# Designing a nanobody against a bacterial multiubiquitin domain-containing protein

The target is a bacterial multiubiquitin domain-containing protein, possibly a single domain of it.

Target sequence: MPETETKESAEKRPHKFHIKIDRAEYTVTEKVMTGAELRHVPPMPIGADRDLFEVIPGKPDRLIGDTDGVEIHDGIRFFTAPRQINPGA

The binder is a nanobody of 121 residues, numbered sequentially rather than by an antibody scheme.

Starting sequence: QVQLVESGGGLVQAGGSLRLSCAASGYTDNILLMGWFRQAPGKEREGVAAMRISSGRTLYADSVKGRFTISRDKGKNTVYLQMDSLKPEDTATYYCAAYVDIDDSHASLHWGQGTQVTVSS

Computed backbone of the complex, before any changes:
Amino acid sequence: MPETETKESAEKRPHKFHIKIDRAEYTVTEKVMTGAELRHVPPMPIGADRDLFEVIPGKPDRLIGDTDGVEIHDGIRFFTAPRQINPGA
Amino acid sequence: QVQLVESGGGLVQAGGSLRLSCAASGYTDNILLMGWFRQAPGKEREGVAAMRISSGRTLYADSVKGRFTISRDKGKNTVYLQMDSLKPEDTATYYCAAYVDIDDSHASLHWGQGTQVTVSS
Repeated sequence: MPETETKESAEKRPHKFHIKIDRAEYTVTEKVMTGAELRHVPPMPIGADRDLFEVIPGKPDRLIGDTDGVEIHDGIRFFTAPRQINPGA
Repeated sequence: QVQLVESGGGLVQAGGSLRLSCAASGYTDNILLMGWFRQAPGKEREGVAAMRISSGRTLYADSVKGRFTISRDKGKNTVYLQMDSLKPEDTATYYCAAYVDIDDSHASLHWGQGTQVTVSS
């Protein structure tokens, strides 16, 4: 079912991704989101006192900066941690 | 395919200013995010500034807030990075990046070739 680029006549299909941040599940519709955008997904935004990490299967967790883009897929998982617990270099 | 061409880099003294440009061409209606990244020798690439194209909302790394401003042309194909109050630690290759909508589940990340910014004291 090929779709050509149209603005109105071939309505874009709604795409909802289910993501986890800590223990909560959320629905988002952007296939790429920055760290800053992800911080505003919970009803109470994630504050600057916490770091945001992506869980990557088989790899170390990835620290997500505010301007880093993350490709969203269904089931992607994030967690937060207090910023001062693991001081970076 | 989207093509990104940066310009505006160069050598400048500390305290000075530069304005980088990133001209996008090709399939630009599907750009979701545009932004600037930088990489200094021996360091990891880091995000500097980004813009959500649908809203115009801007985002900045803490190290550049108040000094750098991302903006765009009303024509929507060019993004700028105004860099003021430059410091030697801002020395890096600056890359334009764009996330482009491919299909319902994926976006692709496109990079420019980079432009060198050197800040001397």

The site on the target spans strand residues F17, V32, M33, T34, G69 and E71, helix residues A36 and E37, and loop residues H15, E30, K31, D66, T67, D68 and I72. Every structure and binding effect here is computed, and none is measured. Each trial changes the running best, which is initially the starting design.

## Trial 1: M34->V

Q: After M34->V in CDR1, does the binder bind the target more or less avidly?

A: More avidly, the prediction says. Neither methionine nor valine keeps a lasting contact with the target, so the interface does not explain the gain. This position usually faces a nanobody's core, where valine might support the loop differently. V34 is carried forward.

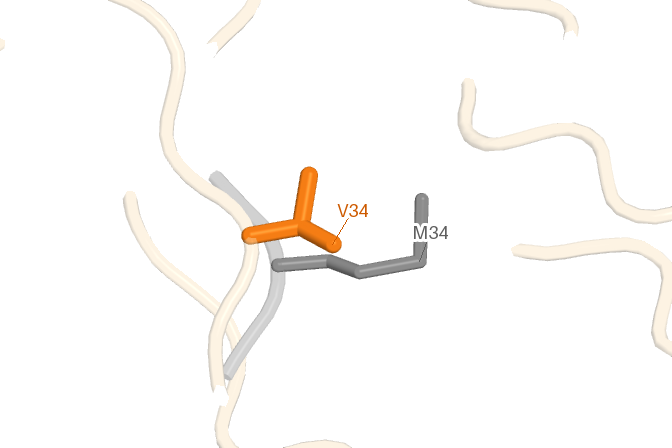
M34->V, with no target residue near enough to draw; close-ups show the old side chain in gray, the new in orange and target residues in blue. The close-ups each come from a single predicted structure, whose polar contacts are dashed; a bond that most other predictions lack is treated as absent in the text.

## Trial 2: L32->I and A107->R

Q: Is the variant with L32->I in CDR1 and A107->R in CDR3 worse at binding than the running best?

A: Yes, it is predicted to be far worse, and it cannot be placed reliably on the target. The binder's L32 rests against target K31 and V32, while A107 touches K31 and makes a backbone hydrogen bond to E71. Arginine could crowd or repel K31, and isoleucine's earlier branch could fit poorly, but we cannot separate the two. Both are dropped.

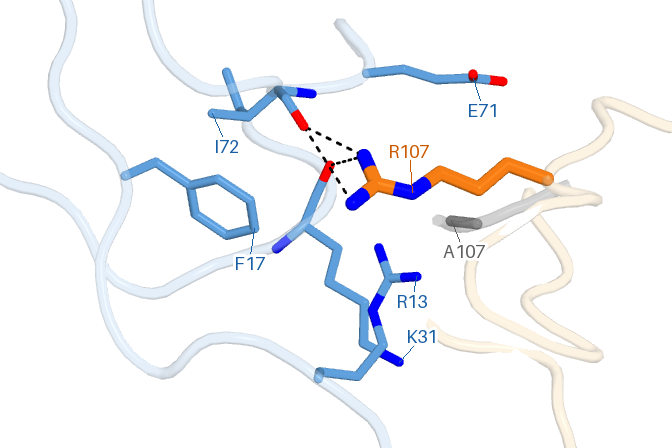
A107->R, with target R13, F17, K31, E71 and I72.

## Trial 3: D104->Y

Q: What's the effect of D104->Y in CDR3 on binding to the target?

A: Negative, and strongly so in the prediction. The aspartate forms a salt bridge with target K12, lies against H15 and makes a backbone hydrogen bond to K31. Tyrosine leaves no dependable binding arrangement, plausibly because it removes the charge and adds bulk. D104 stays.

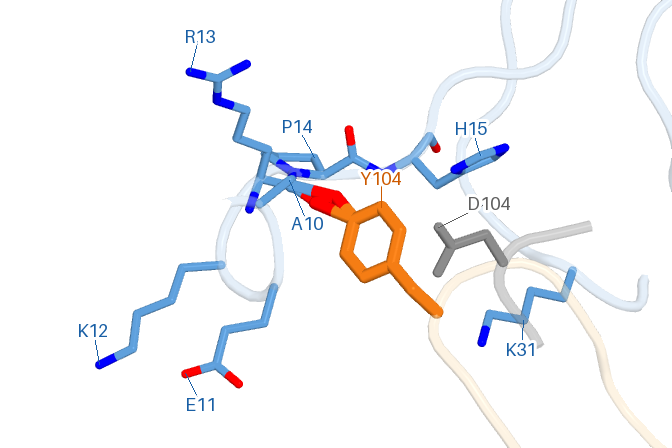
D104->Y, with target residues including K12, H15 and K31.

## Trial 4: R52->L

Q: After R52->L in CDR2, does the binder hold the target more or less avidly?

A: Far less avidly, by the computation. The arginine lies along target E30, forms salt bridges with E30 and E37, and hydrogen bonds to the backbone of V32. Leucine can supply neither the charge nor the hydrogen bond, which probably explains why the variant finds no convincing position. R52 stays.

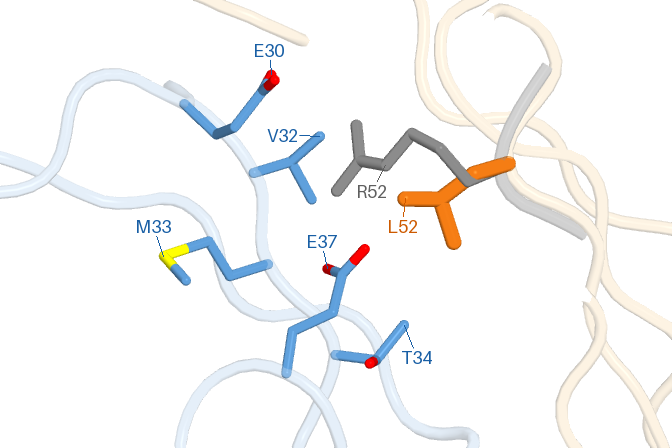
R52->L laid onto the earlier design's pose, with target E30, V32, M33, T34 and E37.

## Trial 5: L33->W and Y99->I

Q: Does the variant with L33->W in CDR1 and Y99->I in CDR3 bind worse than the running best?

A: Yes, far worse in the model, with no trustworthy placement. The binder's L33 sits against target T34, and Y99 covers V32 and G69 while hydrogen bonding to the G69 backbone. One change adds a large ring system and the other removes a ring, so either could spoil the fit. Neither is kept.

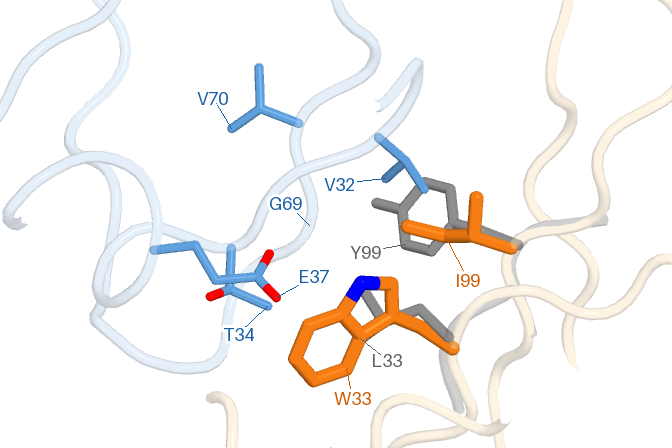
L33->W and Y99->I laid onto the earlier design's pose, with target V32, T34, E37, G69 and V70.

## Trial 6: L32->A

Q: What's the effect of L32->A in CDR1 on binding?

A: Negative, as computed. Leucine presses against target K31 and V32, whereas alanine only grazes V32. K31 also loses its salt bridge with binder D101, its backbone hydrogen bond with D104 and its contact with A107. This suggests that the leucine's bulk helps keep K31 and CDR3 together. L32 stays.

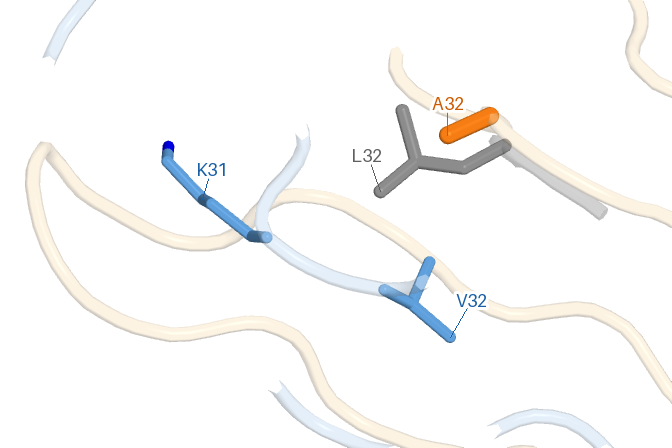
L32->A, with target K31 and V32.

## Trial 7: L33->N and R52->N

Q: After L33->N in CDR1 and R52->N in CDR2, is binding more or less avid?

A: Far less avid, we expect, and the binder's position becomes uncertain. Asparagine replaces the nonpolar surface against target T34, and at 52 it is short and neutral where arginine reaches E30, E37 and the V32 backbone. Losing R52 may be enough, as in trial 4, so we learn little about L33->N itself. Both are discarded.

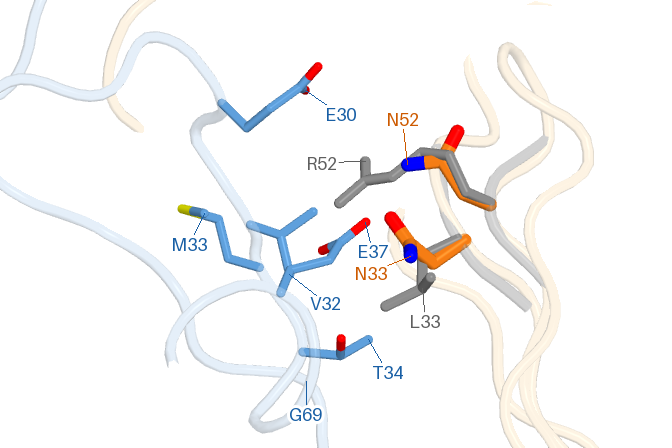
R52->N and L33->N laid onto the earlier design's pose, with target residues including E30, V32, T34 and E37.

## Trial 8: R52->I and S105->Y

Q: Is the variant with R52->I in CDR2 and S105->Y in CDR3 a worse binder than the running best?

A: Yes, much worse by prediction, and no credible complex emerges. Isoleucine cannot replace the arginine's salt bridges to target E30 and E37. The binder's S105 only brushes H15, F17, K31, E71 and I72. Tyrosine might be too large there, but the loss of R52 prevents us from judging it. Neither change is kept.

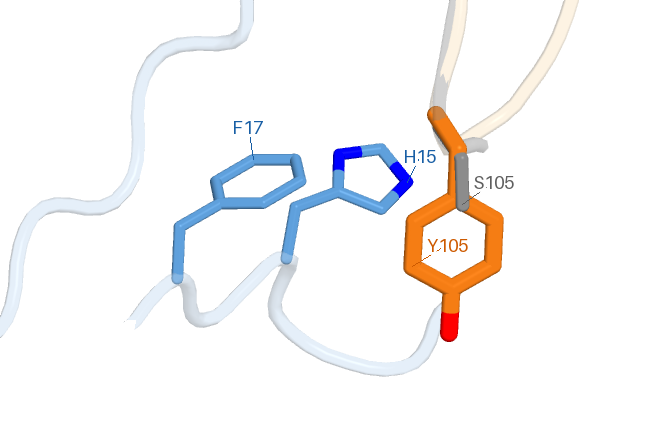
S105->Y, with target H15 and F17.

## Trial 9: Y99->L

Q: What does Y99->L in CDR3 do to binding?

A: Weakens it, and severely in the model, which cannot seat the variant with confidence. Leucine is hydrophobic, but it lacks both the flat ring over target V32 and G69 and the means to hydrogen bond to the G69 backbone. Hydrophobicity alone seems insufficient here. Y99 stays.

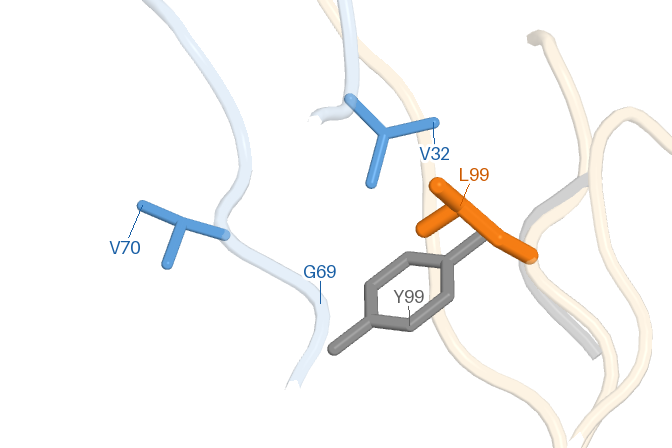
Y99->L laid onto the earlier design's pose, with target V32, G69 and V70.

## Trial 10: D101->Y

Q: After D101->Y in CDR3, does the binder bind more or less avidly?

A: Far less avidly, according to the prediction. The aspartate nestles against target K31 and forms a salt bridge with it, while the tyrosine variant has no reliable placement. Charge and size change together, and the large ring may simply not fit beside the lysine. D101 stays.

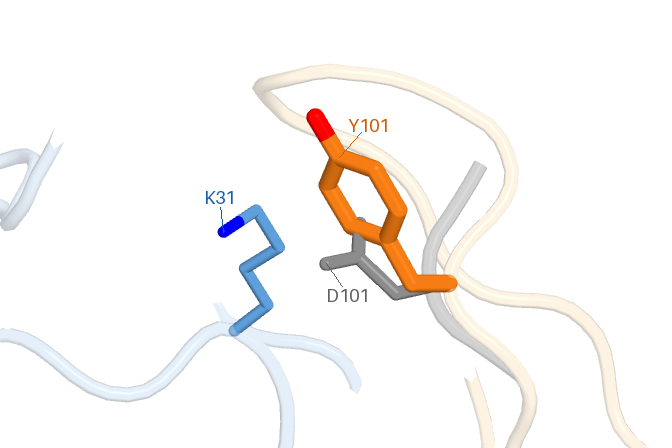
D101->Y, with target K31.

## Trial 11: L32->T

Q: Is the L32->T variant, changed in CDR1, worse at binding than the running best?

A: Yes, it is computed to be worse. Threonine holds no persistent contact where leucine meets target K31 and V32, and binder D104 loses its backbone hydrogen bond to K31. Like alanine, threonine probably offers too little nonpolar reach. The change is dropped.

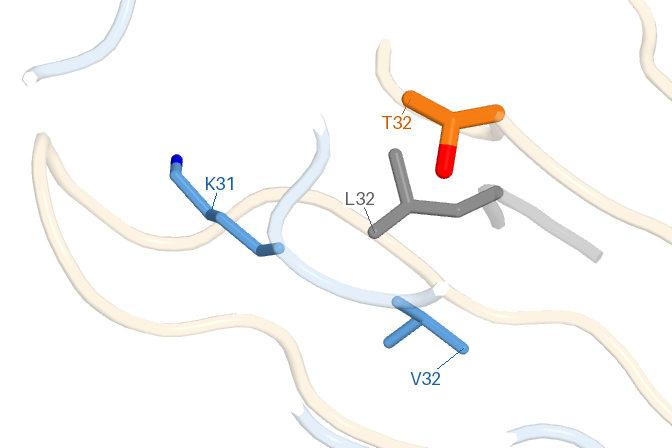
L32->T, with target K31 and V32.

## Trial 12: Y99->W

Q: What's the effect of Y99->W in CDR3 on binding?

A: Positive, as modelled. Tryptophan still covers target V32 and G69 and now extends to E71. The hydrogen bond to the G69 backbone disappears, as does binder D104's backbone hydrogen bond to K31. Taken with the leucine result, this suggests that a broad aromatic face matters more than tyrosine's hydrogen bond. W99 joins V34 in the running best.

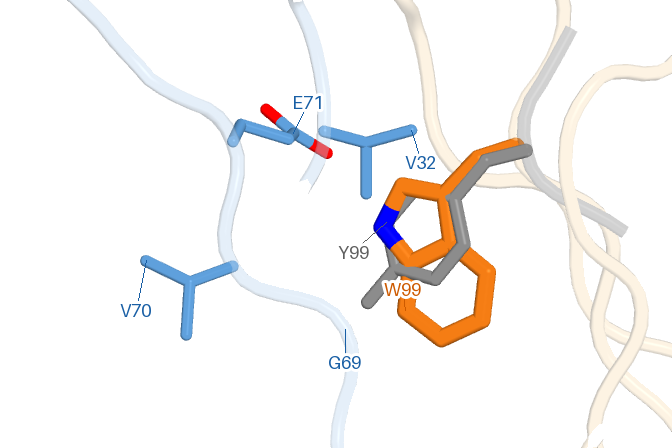
Y99->W, with target V32, G69, V70 and E71.

## Trial 13: L32->K

Q: After L32->K in CDR1, does the binder grip the target more or less avidly?

A: Less avidly, the model indicates. In the running best, leucine leans on target V32. Lysine makes no sustained contact, and binder W99 loses touch with E71. Length is apparently not enough, since a flexible, charged side chain is a poor partner for valine. L32 stays.

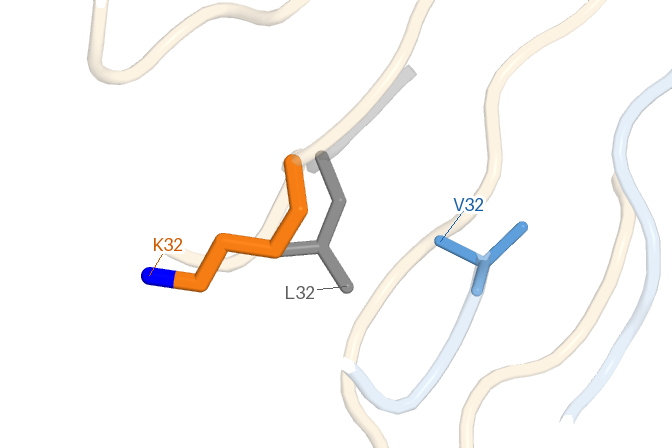
L32->K, with target V32.

## Trial 14: L109->Y

Q: Does the L109->Y variant, changed in CDR3, bind worse than the running best?

A: Yes, worse in the prediction. Leucine only skims target E71, and tyrosine makes no regular contact at all. Binder L32 also loses its hold on target V32. The cost may therefore be indirect, with the ring shifting the loops, though the contacts do not show how. L109 stays.

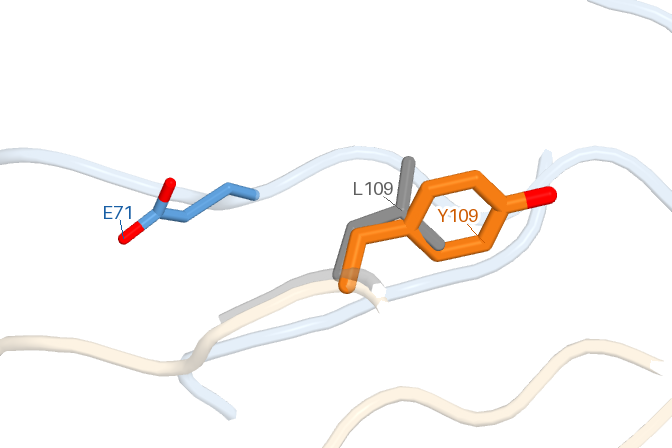
L109->Y, with target E71.

## Trial 15: S105->T and H106->T

Q: What's the effect of S105->T and H106->T, both in CDR3, on binding?

A: Positive, by the computation. In the running best, S105 rests on target H15 and F17, and threonine does the same. Position 106 just brushes K31 before and after, so the contacts give no clear explanation. An extra methyl group at 105 may fit the rings better, or the threonines may steady the loop, but neither change can take the credit alone. Both are carried forward.

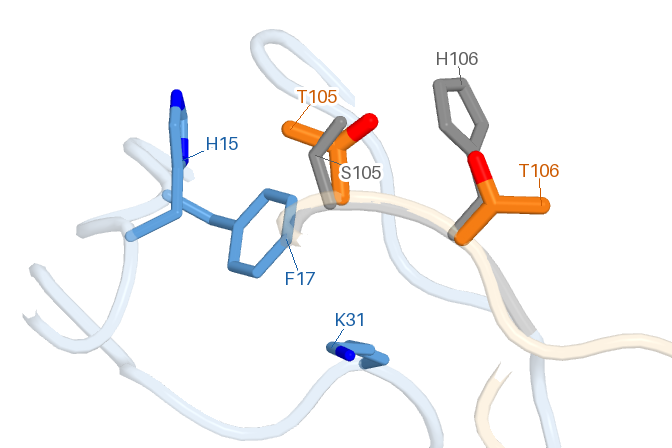
S105->T and H106->T, with target H15, F17 and K31.

## Trial 16: D101->S

Q: After D101->S in CDR3, is the target bound more or less avidly?

A: Apparently neither; predicted binding looks about unchanged. The salt bridge to target K31 becomes a hydrogen bond from serine. A small polar partner seems to suffice, so lost charge alone is unlikely to explain the tyrosine result. With no clear gain, D101 stays.

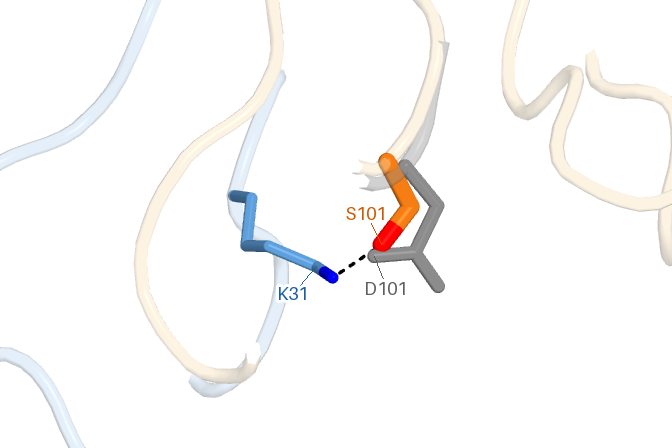
D101->S, with target K31.

## Trial 17: D101->I

Q: Is the D101->I variant, changed in CDR3, worse at binding than the running best?

A: Yes, it is expected to be worse. Isoleucine lies against target K31 but cannot pair with its charged tip. The backbone hydrogen bond to K31 also shifts from binder D103 to D104, hinting that the loop readjusts. Nonpolar contact seems a poor substitute for what aspartate or serine offers. The change is dropped.

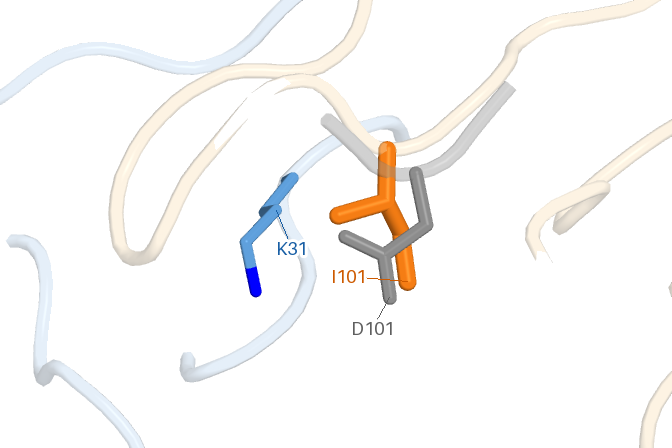
D101->I, with target K31.

## Trial 18: L109->K

Q: What's the effect of L109->K in CDR3 on binding?

A: Neutral, or nearly so, in the prediction. Lysine touches target E71 as lightly as leucine does and forms no salt bridge, although binder W99 gains a hydrogen bond to E71. An opposite charge nearby evidently need not help, perhaps because it stays exposed to water. L109 stays.

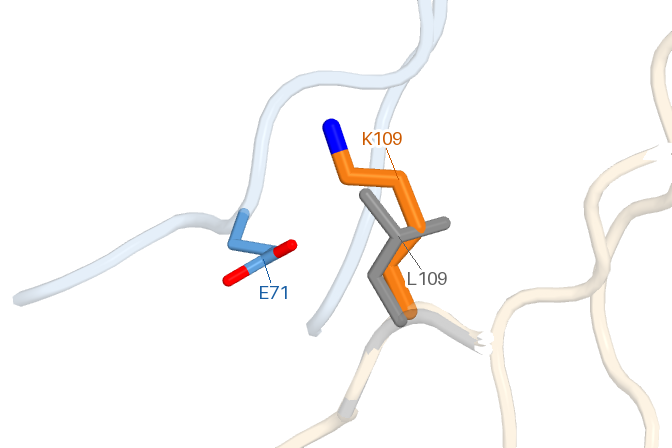
L109->K, with target E71.

## What this target wants from a binder

The best design overall comes from trial 15 and carries M34->V, Y99->W, S105->T and H106->T. It is predicted to bind far better than the start, with a confidently modelled interface.

Final sequence: QVQLVESGGGLVQAGGSLRLSCAASGYTDNILLVGWFRQAPGKEREGVAAMRISSGRTLYADSVKGRFTISRDKGKNTVYLQMDSLKPEDTATYYCAAWVDIDDTTASLHWGQGTQVTVSS

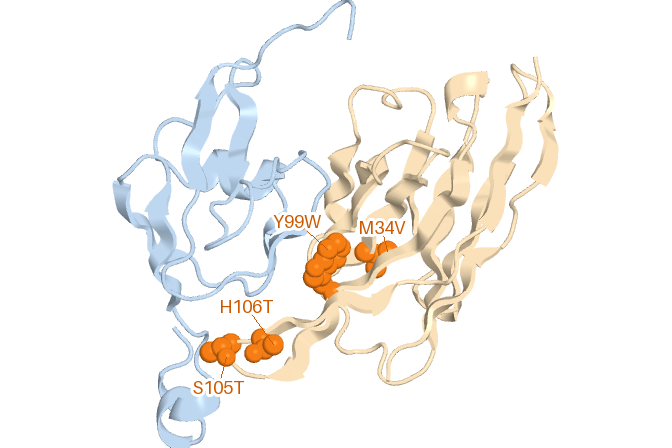
The whole final complex, with the target in pale blue, the binder in pale orange and side chains that differ from the start as orange spheres.

The predictions favor arginine at binder position 52, reaching target E30, E37 and the V32 backbone. They favor a broad aromatic at 99 over target V32, G69 and E71, with tryptophan ahead of tyrosine, and leucine at 32 against target V32. Target K31 is best met by a small polar residue at 101, either aspartate or serine, and it also makes a backbone hydrogen bond with binder D103.

Around these contacts, binder L33 rests on target V32 and T34, L59 on T34 and A36, and A50 on T67, though no trial isolates their contributions. The predictions also favor valine at 34 and the threonine pair at 105 and 106, with T105 against target H15 and F17.

They argue against giving up R52, placing leucine at 99 or isoleucine at 101, and using small or charged residues at 32. Tyrosine is disfavored at 101, 104 and 109, so added aromatic bulk is predicted to help only at 99, where the binder already lays a ring on the target.